The target is a bacterial protein containing a rubrerythrin diiron-binding domain. The site is a largely helical surface with adjoining loops, where charged and hydrophobic side chains mingle.

Target sequence: MKLCTASETISFIRGLEEKAAAFYESLAGRFPAKKDIFLGFANENVKYVKQVRMAYQSVITDAIEGCFAFDLNPDDFAFETDLPPDASLAQAAAKALEVEDAILSCYSKGAEQSGALLADVPRNFKMIVKKRQNRLEVLRSMK

Starting nanobody: QVQLQESGGGLVQPGGSLRLSCAASGTSFFSGSPGWYRQAPGKERELVASIMIYLGTLYAESVEGRFTISRDNVKNTLYLQMNSLKPEDTAMYYCRDRNGTSWGQGTQVTVSS

Computed backbone of the complex, before any changes:
Amino acid sequence: MKLCTASETISFIRGLEEKAAAFYESLAGRFPAKKDIFLGFANENVKYVKQVRMAYQSVITDAIEGCFAFDLNPDDFAFETDLPPDASLAQAAAKALEVEDAILSCYSKGAEQSGALLADVPRNFKMIVKKRQNRLEVLRSMK
Amino acid sequence: QVQLQESGGGLVQPGGSLRLSCAASGTSFFSGSPGWYRQAPGKERELVASIMIYLGTLYAESVEGRFTISRDNVKNTLYLQMNSLKPEDTAMYYCRDRNGTSWGQGTQVTVSS
């Protein structure tokens, strides 16, 4: 199964962001000393979903809605969020980096594919990639 | 359908070295972030090293500086060079298939004097 339309792709990206947000919320509960950091990341994911939806809505037309602008395989961006009960902060950060790599890969590939047809969409995907760099730096410091 | 074959494990003394290989047959090995994992008896499987698209190579803290992951895209093979081995590195080592849902048989690494 592959994602071909903007609608399918936006829904899929929302799912990835929501799954990661839930993961960060669970980390906030598990590591109280880092609660505000992890809840902040989860909240950022919610903002990214809104940003992507707004970028899509700004270019949507009947002609665009019917176009196959993407060719993404969801399995390429799958990730697991399970952690052992005794996982350390460093192990949790390593898992978070795996999650982030999957999401960043999806945004980057999507931006590449959506090019001229969906102009505001690839710009927004690239902006989200740039904005996520701060959390990567924080996560690497915890690893 | 992807089949993974790990090899290169064995018994070594502390301080020794081993090189693990993971050959993927048939289909592409390059979906996701390929990596090596290990599982010691009674413990959960843990990430040892992975080659990531945007983050570069990631190592578990316990192996950083001692292990090196690499890949050969032509041979569709993933490698793990393990130097300065310690008894705590004793585990069954696995490579991950391209979507992370299948595990091979693994290759046993035992570090014992």

All structures and binding effects here come from computation rather than measurement. Residues are numbered sequentially along each chain, not by an antibody scheme. Every swap is in the binder, and each trial is compared with the incumbent, the best design so far.

## Positions 31 and 52

What happens when p.Ser31Tyr and p.Met52Trp add two aromatic rings? The pair is predicted to be severely damaging. In CDR1, Ser31 only grazes target Asp76, while Met52 in CDR2 rests against target Leu97, Glu98 and Asp101. The variant has no reliable pose. Crowding is plausible, but either ring could be responsible.

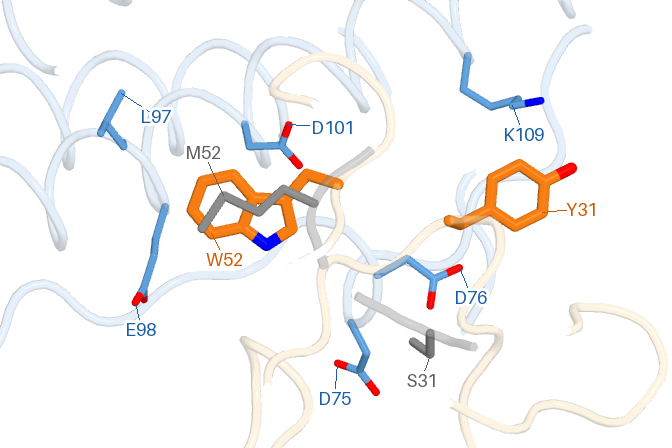
The swaps p.Ser31Tyr and p.Met52Trp near target Asp76, Leu97, Glu98 and Asp101, with old side chains gray, new ones orange and target residues blue. In every panel, a dashed line is a polar contact in that particular model; the text follows the consensus of the predictions, so the two can differ.

## Positions 54 and 55

How do p.Tyr54Ser and p.Leu55Met fare in CDR2? This variant is predicted to bind more weakly, and its placement is uncertain. Tyr54 normally touches target Leu104 and hydrogen-bonds to Ser108, while Leu55 meets target Leu97, Asp101 and Leu136. Serine probably lacks tyrosine's reach, though the more flexible methionine may also contribute.

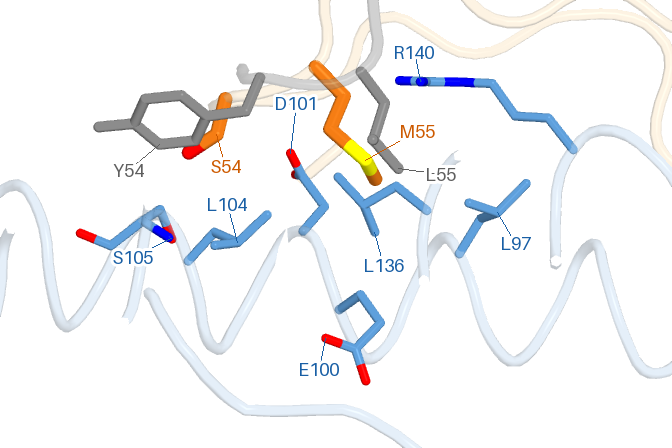
The swaps p.Tyr54Ser and p.Leu55Met near target Leu97, Asp101, Leu104 and Leu136.

## Position 58

Does moving a branch point with p.Leu58Ile matter? The swap is predicted to be tolerated, without displacing the incumbent. Both CDR2 side chains lie against target Lys143. Binder Glu64 loses its salt bridge to that lysine, and binder Arg96 approaches the similarly charged target Lys95, at no evident net cost.

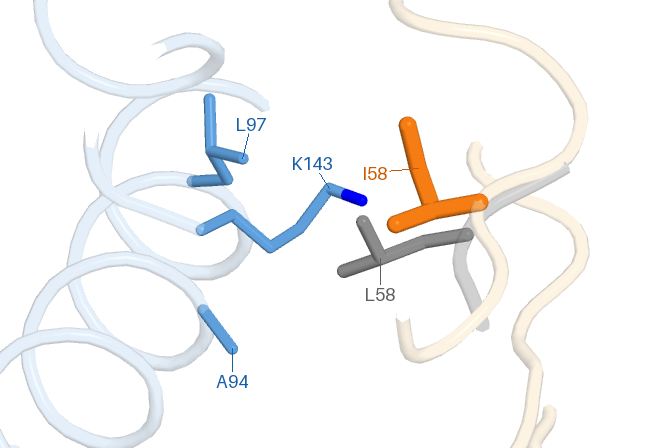
The swap p.Leu58Ile beside target Ala94, Leu97 and Lys143.

## Position 55

What does shortening a side chain with p.Leu55Val do? It is predicted to be advantageous and joins the incumbent. Valine keeps leucine's contacts with target Leu97, Asp101 and Leu136. Its backbone, still hydrogen-bonded to Asp101, now also bonds to target Arg140, although binder Met52 loses touch with Leu97. A compact hydrophobic group may let the loop settle closer.

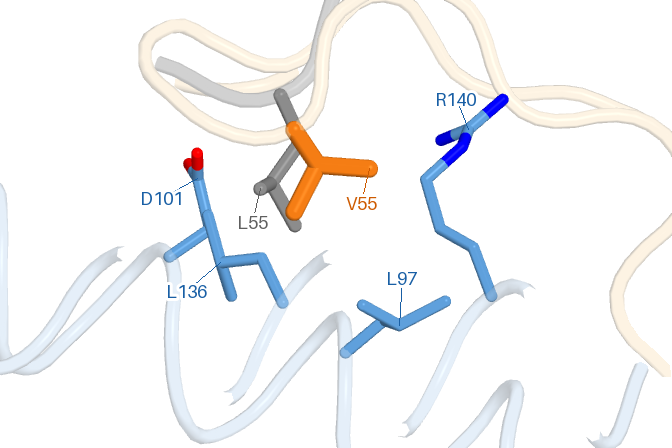
The swap p.Leu55Val among target Leu97, Asp101, Leu136 and Arg140.

## Positions 54 and 99

What follows from combining p.Tyr54Leu with p.Asn99Ser? Binding is predicted to be much weaker, and no dependable pose emerges. In the incumbent, Tyr54 spreads across target Leu104, Ser108, Val129 and Gln133, and Asn99 in CDR3 touches target Asp76. Leucine lacks the ring and hydroxyl that seem suited to this partly polar patch, but this trial cannot separate the swaps.

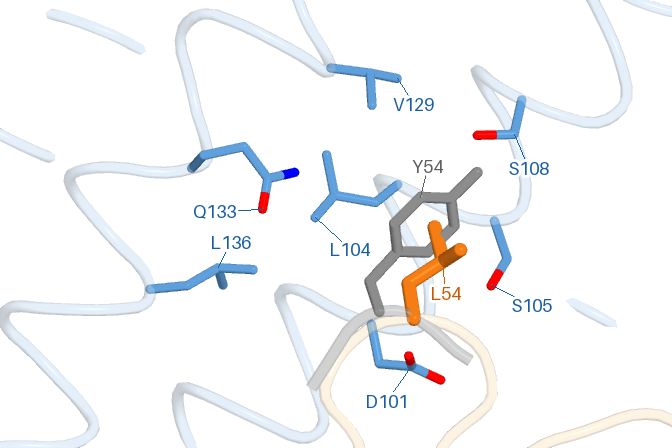
The swap p.Tyr54Leu near target Leu104, Ser108, Val129 and Gln133.

## Positions 33 and 59

How does the interface respond to p.Ser33Glu and p.Tyr59Leu? Together they are predicted to be strongly damaging. In CDR1, Ser33's hydrogen bond to target Asp101 gives way to a close meeting of negative charges. In CDR2, Leu59 lacks Tyr59's backbone bond to target Lys143. Binder Tyr37 also loses its hydrogen bond to target Glu98, and binder Arg98 its salt bridge to Asp101. Repulsion is a likely contributor, though not tested alone.

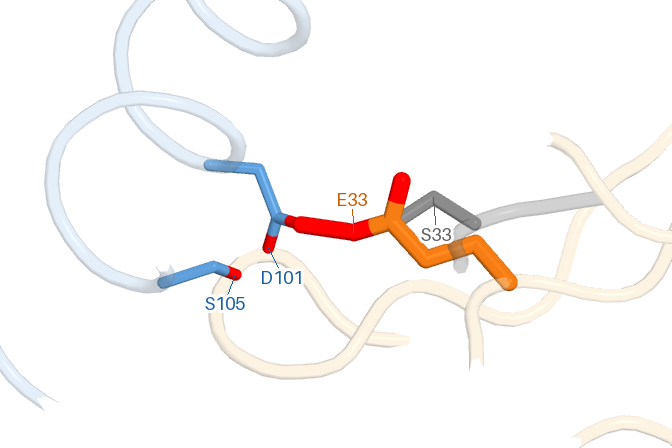
The swap p.Ser33Glu beside target Asp101 and Ser105.

## Position 52

What about p.Met52Phe on its own? The variant is predicted to bind far more weakly. Phenylalanine touches target Glu98 and Asp101 just as methionine does, and binder Asn99 gains contact with target Asp75. However, binder Tyr37 loses its bond to Glu98, and binder Leu58 leaves target Ala94 and Lys143. The rigid ring may wedge neighbouring contacts apart.

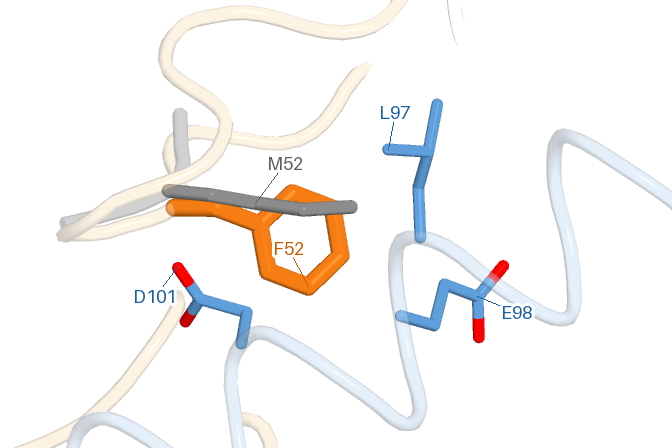
The swap p.Met52Phe against target Leu97, Glu98 and Asp101.

## Position 55 again

What is the effect of introducing a charge with p.Val55Asp? It is predicted to be highly damaging, leaving no trustworthy pose. Although target Arg140 is nearby, aspartate would replace valine against two target leucines and the acidic Asp101. Burying a charge beside a like charge probably explains the loss.

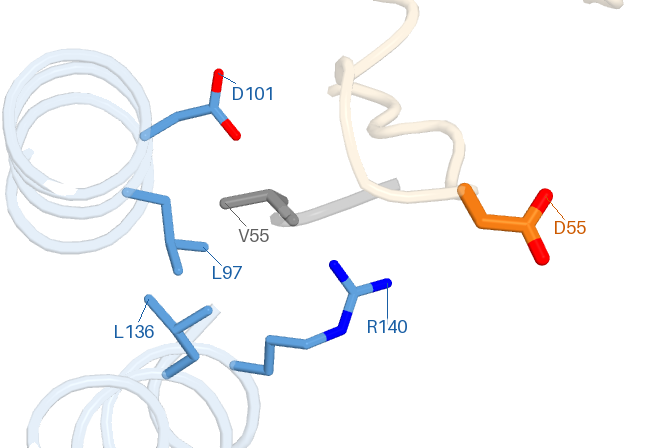
The p.Val55Asp variant laid onto the earlier design's pose, near target Leu97, Asp101, Leu136 and Arg140.

## Position 98

How does p.Arg98Tyr affect CDR3? Weaker binding is predicted. Arginine forms a salt bridge with target Asp101, hydrogen-bonds to Ser105 and the backbone of Asp76, and lies against Ala102. Tyrosine merely brushes Asp76, apparently unable to replace arginine's positive charge and multiple hydrogen-bond donors.

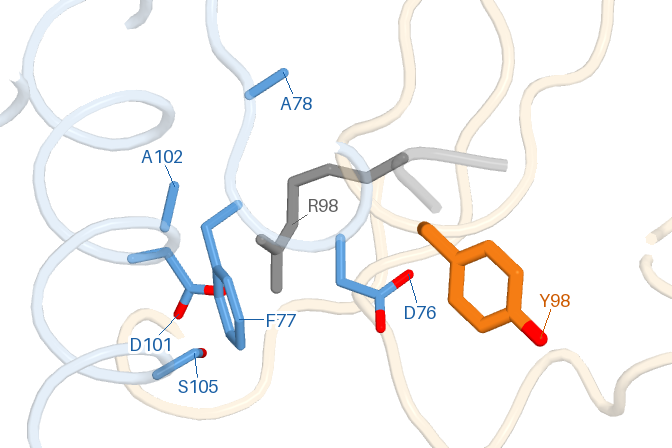
The swap p.Arg98Tyr near target Asp76, Asp101, Ala102 and Ser105.

## Positions 52 and 98

What comes of pairing p.Met52Ser with p.Arg98Lys? The combination is predicted to be very damaging, and the binder cannot be placed with confidence. Serine offers less surface than methionine to target Glu98 and Asp101. Lysine keeps the charge but lacks arginine's broad hydrogen-bonding head. Either shortfall could matter.

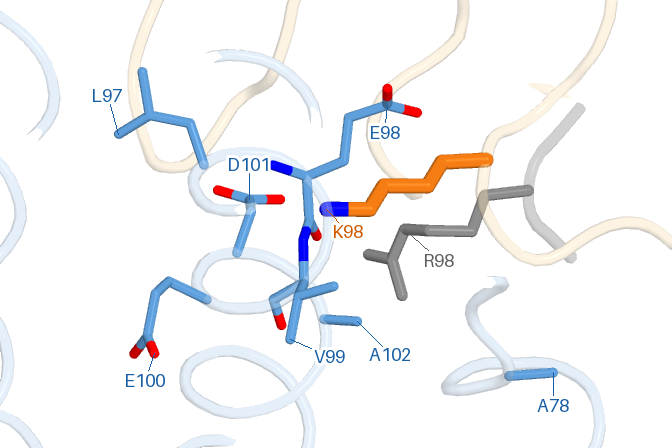
The variant carrying p.Arg98Lys laid onto the earlier design's pose, near target Ala78, Glu98, Asp101 and Ala102.

## Positions 31 and 99

What if p.Ser31Gly accompanies p.Asn99Ser? This design is predicted to bind more tightly and becomes the incumbent. Neither new residue touches the target consistently, and Asn99's contact with target Asp76 disappears.

Elsewhere, binder Arg96 gains a salt bridge to target Glu98, and the backbone of binder Thr57 bonds to target Arg140. Binder Ser33 shifts from Asp101 to Glu98, while binder Arg98 gives up Asp101 and the Asp76 backbone. The benefit seems indirect and cannot be assigned to one swap. Still, Ser99's presence here suggests that Leu54 was the main problem in their earlier pairing.

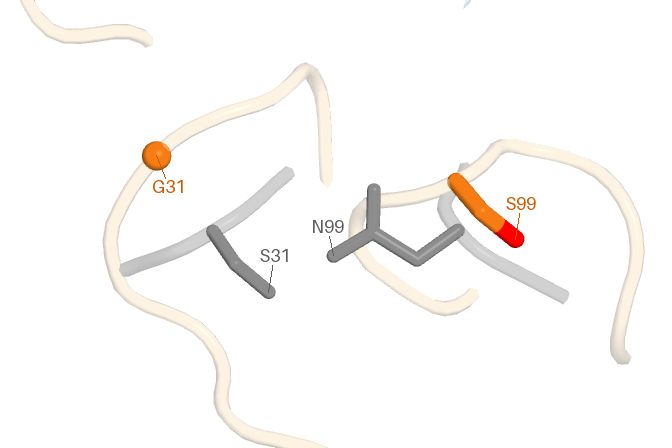
The swaps p.Ser31Gly and p.Asn99Ser, with the old binder laid onto the new pose and no target residue near enough to draw.

## Positions 96 and 98

What do p.Arg96Gln and p.Arg98Asn do to CDR3? They are predicted to weaken binding greatly, with no convincing pose. In the incumbent, Arg96 forms a salt bridge with target Glu98, despite lying near target Lys95, and Arg98 forms one with target Asp76. Neutral amides can make neither, so lost charge pairing is a reasonable explanation.

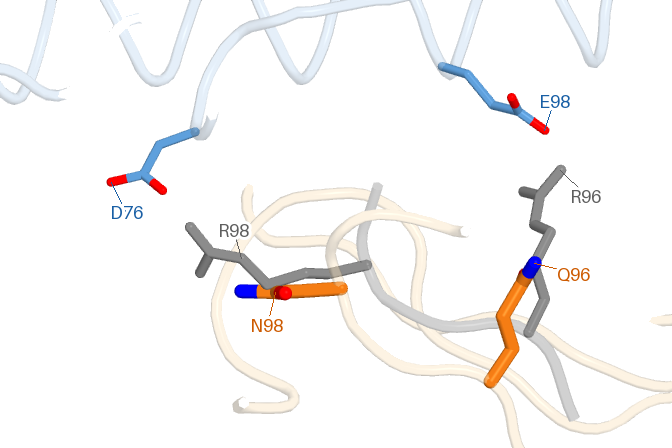
The swaps p.Arg96Gln and p.Arg98Asn near target Asp76 and Glu98.

## Positions 54 and 96

Where do p.Tyr54Val and p.Arg96His lead? The pair is predicted to be damaging. Valine retains the backbone bond to target Asp101 and touches Leu104 and Ser105, but loses Gln133 and the hydrogen bond to Ser108. Histidine makes no lasting contact, forfeiting the bridge to target Glu98. Other contacts reshuffle, and binder Arg98 loses its bridge to target Asp76. Both swaps may contribute.

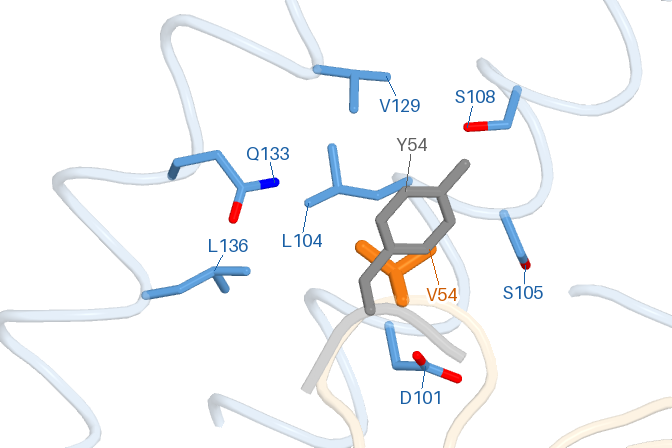
The swap p.Tyr54Val near target Asp101, Leu104, Ser108 and Gln133.

## Position 53

Does p.Ile53Leu make a difference? It is predicted to be tolerated, and the incumbent stays. Either CDR2 residue hydrogen-bonds to target Asp101 through its backbone, which may explain why side-chain branching matters little.

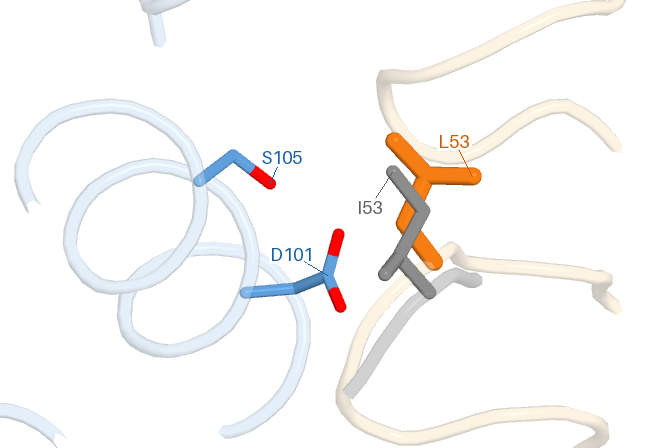
The swap p.Ile53Leu beside target Asp101 and Ser105.

## Positions 52 and 53

What results from p.Met52Leu with p.Ile53Pro? The pair is predicted to be advantageous and is carried forward. Leucine preserves methionine's contacts with target Glu98 and Asp101. Proline, having no backbone NH, loses the bond to Asp101 and only skims it and Ser105.

Binder Arg98 regains its bonds to Asp101 and the Asp76 backbone, and binder Leu47 meets Glu98, while binder Ser33, Thr57 and Leu58 each lose a contact. Proline may stiffen the loop, or leucine may fit better; neither is tested alone.

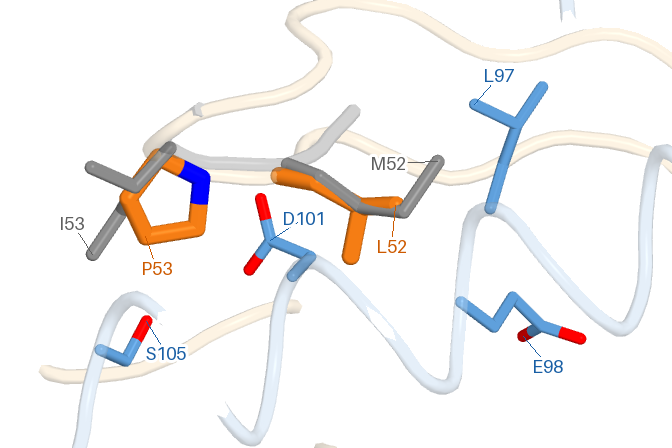
The swaps p.Met52Leu and p.Ile53Pro near target Leu97, Glu98, Asp101 and Ser105.

## The resulting design

The best design combines p.Ser31Gly, p.Met52Leu, p.Ile53Pro, p.Leu55Val and p.Asn99Ser. It is predicted to bind far more tightly than the starting nanobody, with a confidently modelled interface.

Final sequence: QVQLQESGGGLVQPGGSLRLSCAASGTSFFGGSPGWYRQAPGKERELVASILPYVGTLYAESVEGRFTISRDNVKNTLYLQMNSLKPEDTAMYYCRDRSGTSWGQGTQVTVSS

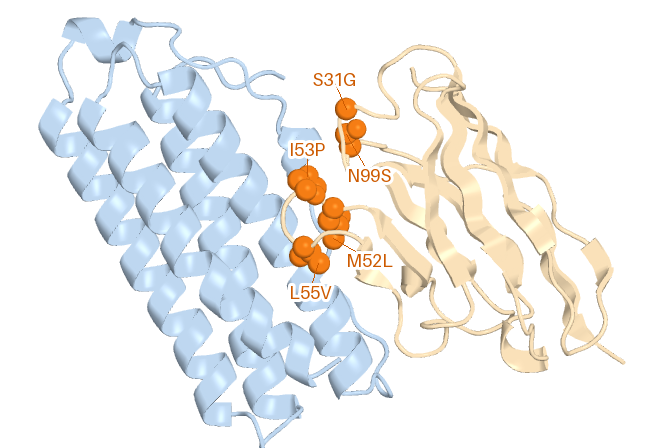
The whole final complex, with the target pale blue, the binder pale orange and side chains that differ from the start as orange spheres.

## What this target wants

The predictions favor a binder organised around target Asp101, with hydrogen bonds from the backbone at 54 and 55 and a salt bridge from Arg98. They favor a compact hydrophobic residue at 55 against target Leu97 and Leu136, and a medium-sized, nonaromatic one at 52. Tyrosine seems suited to 54, covering target Leu104 and bonding to Ser108, although its replacements all came with other swaps.

Around this core, binder Tyr37 and Leu47 meet target Glu98, while binder Leu58, Tyr59 and Glu64 engage target Lys143. Positions 53 and 58 allow some variation, and small residues at 31 and 99 are favored together.

The predictions argue against aspartate at 55, aromatic bulk at 52 and giving up Arg98. On evidence from paired swaps only, they also discourage an acid at 33 and smaller residues at 54.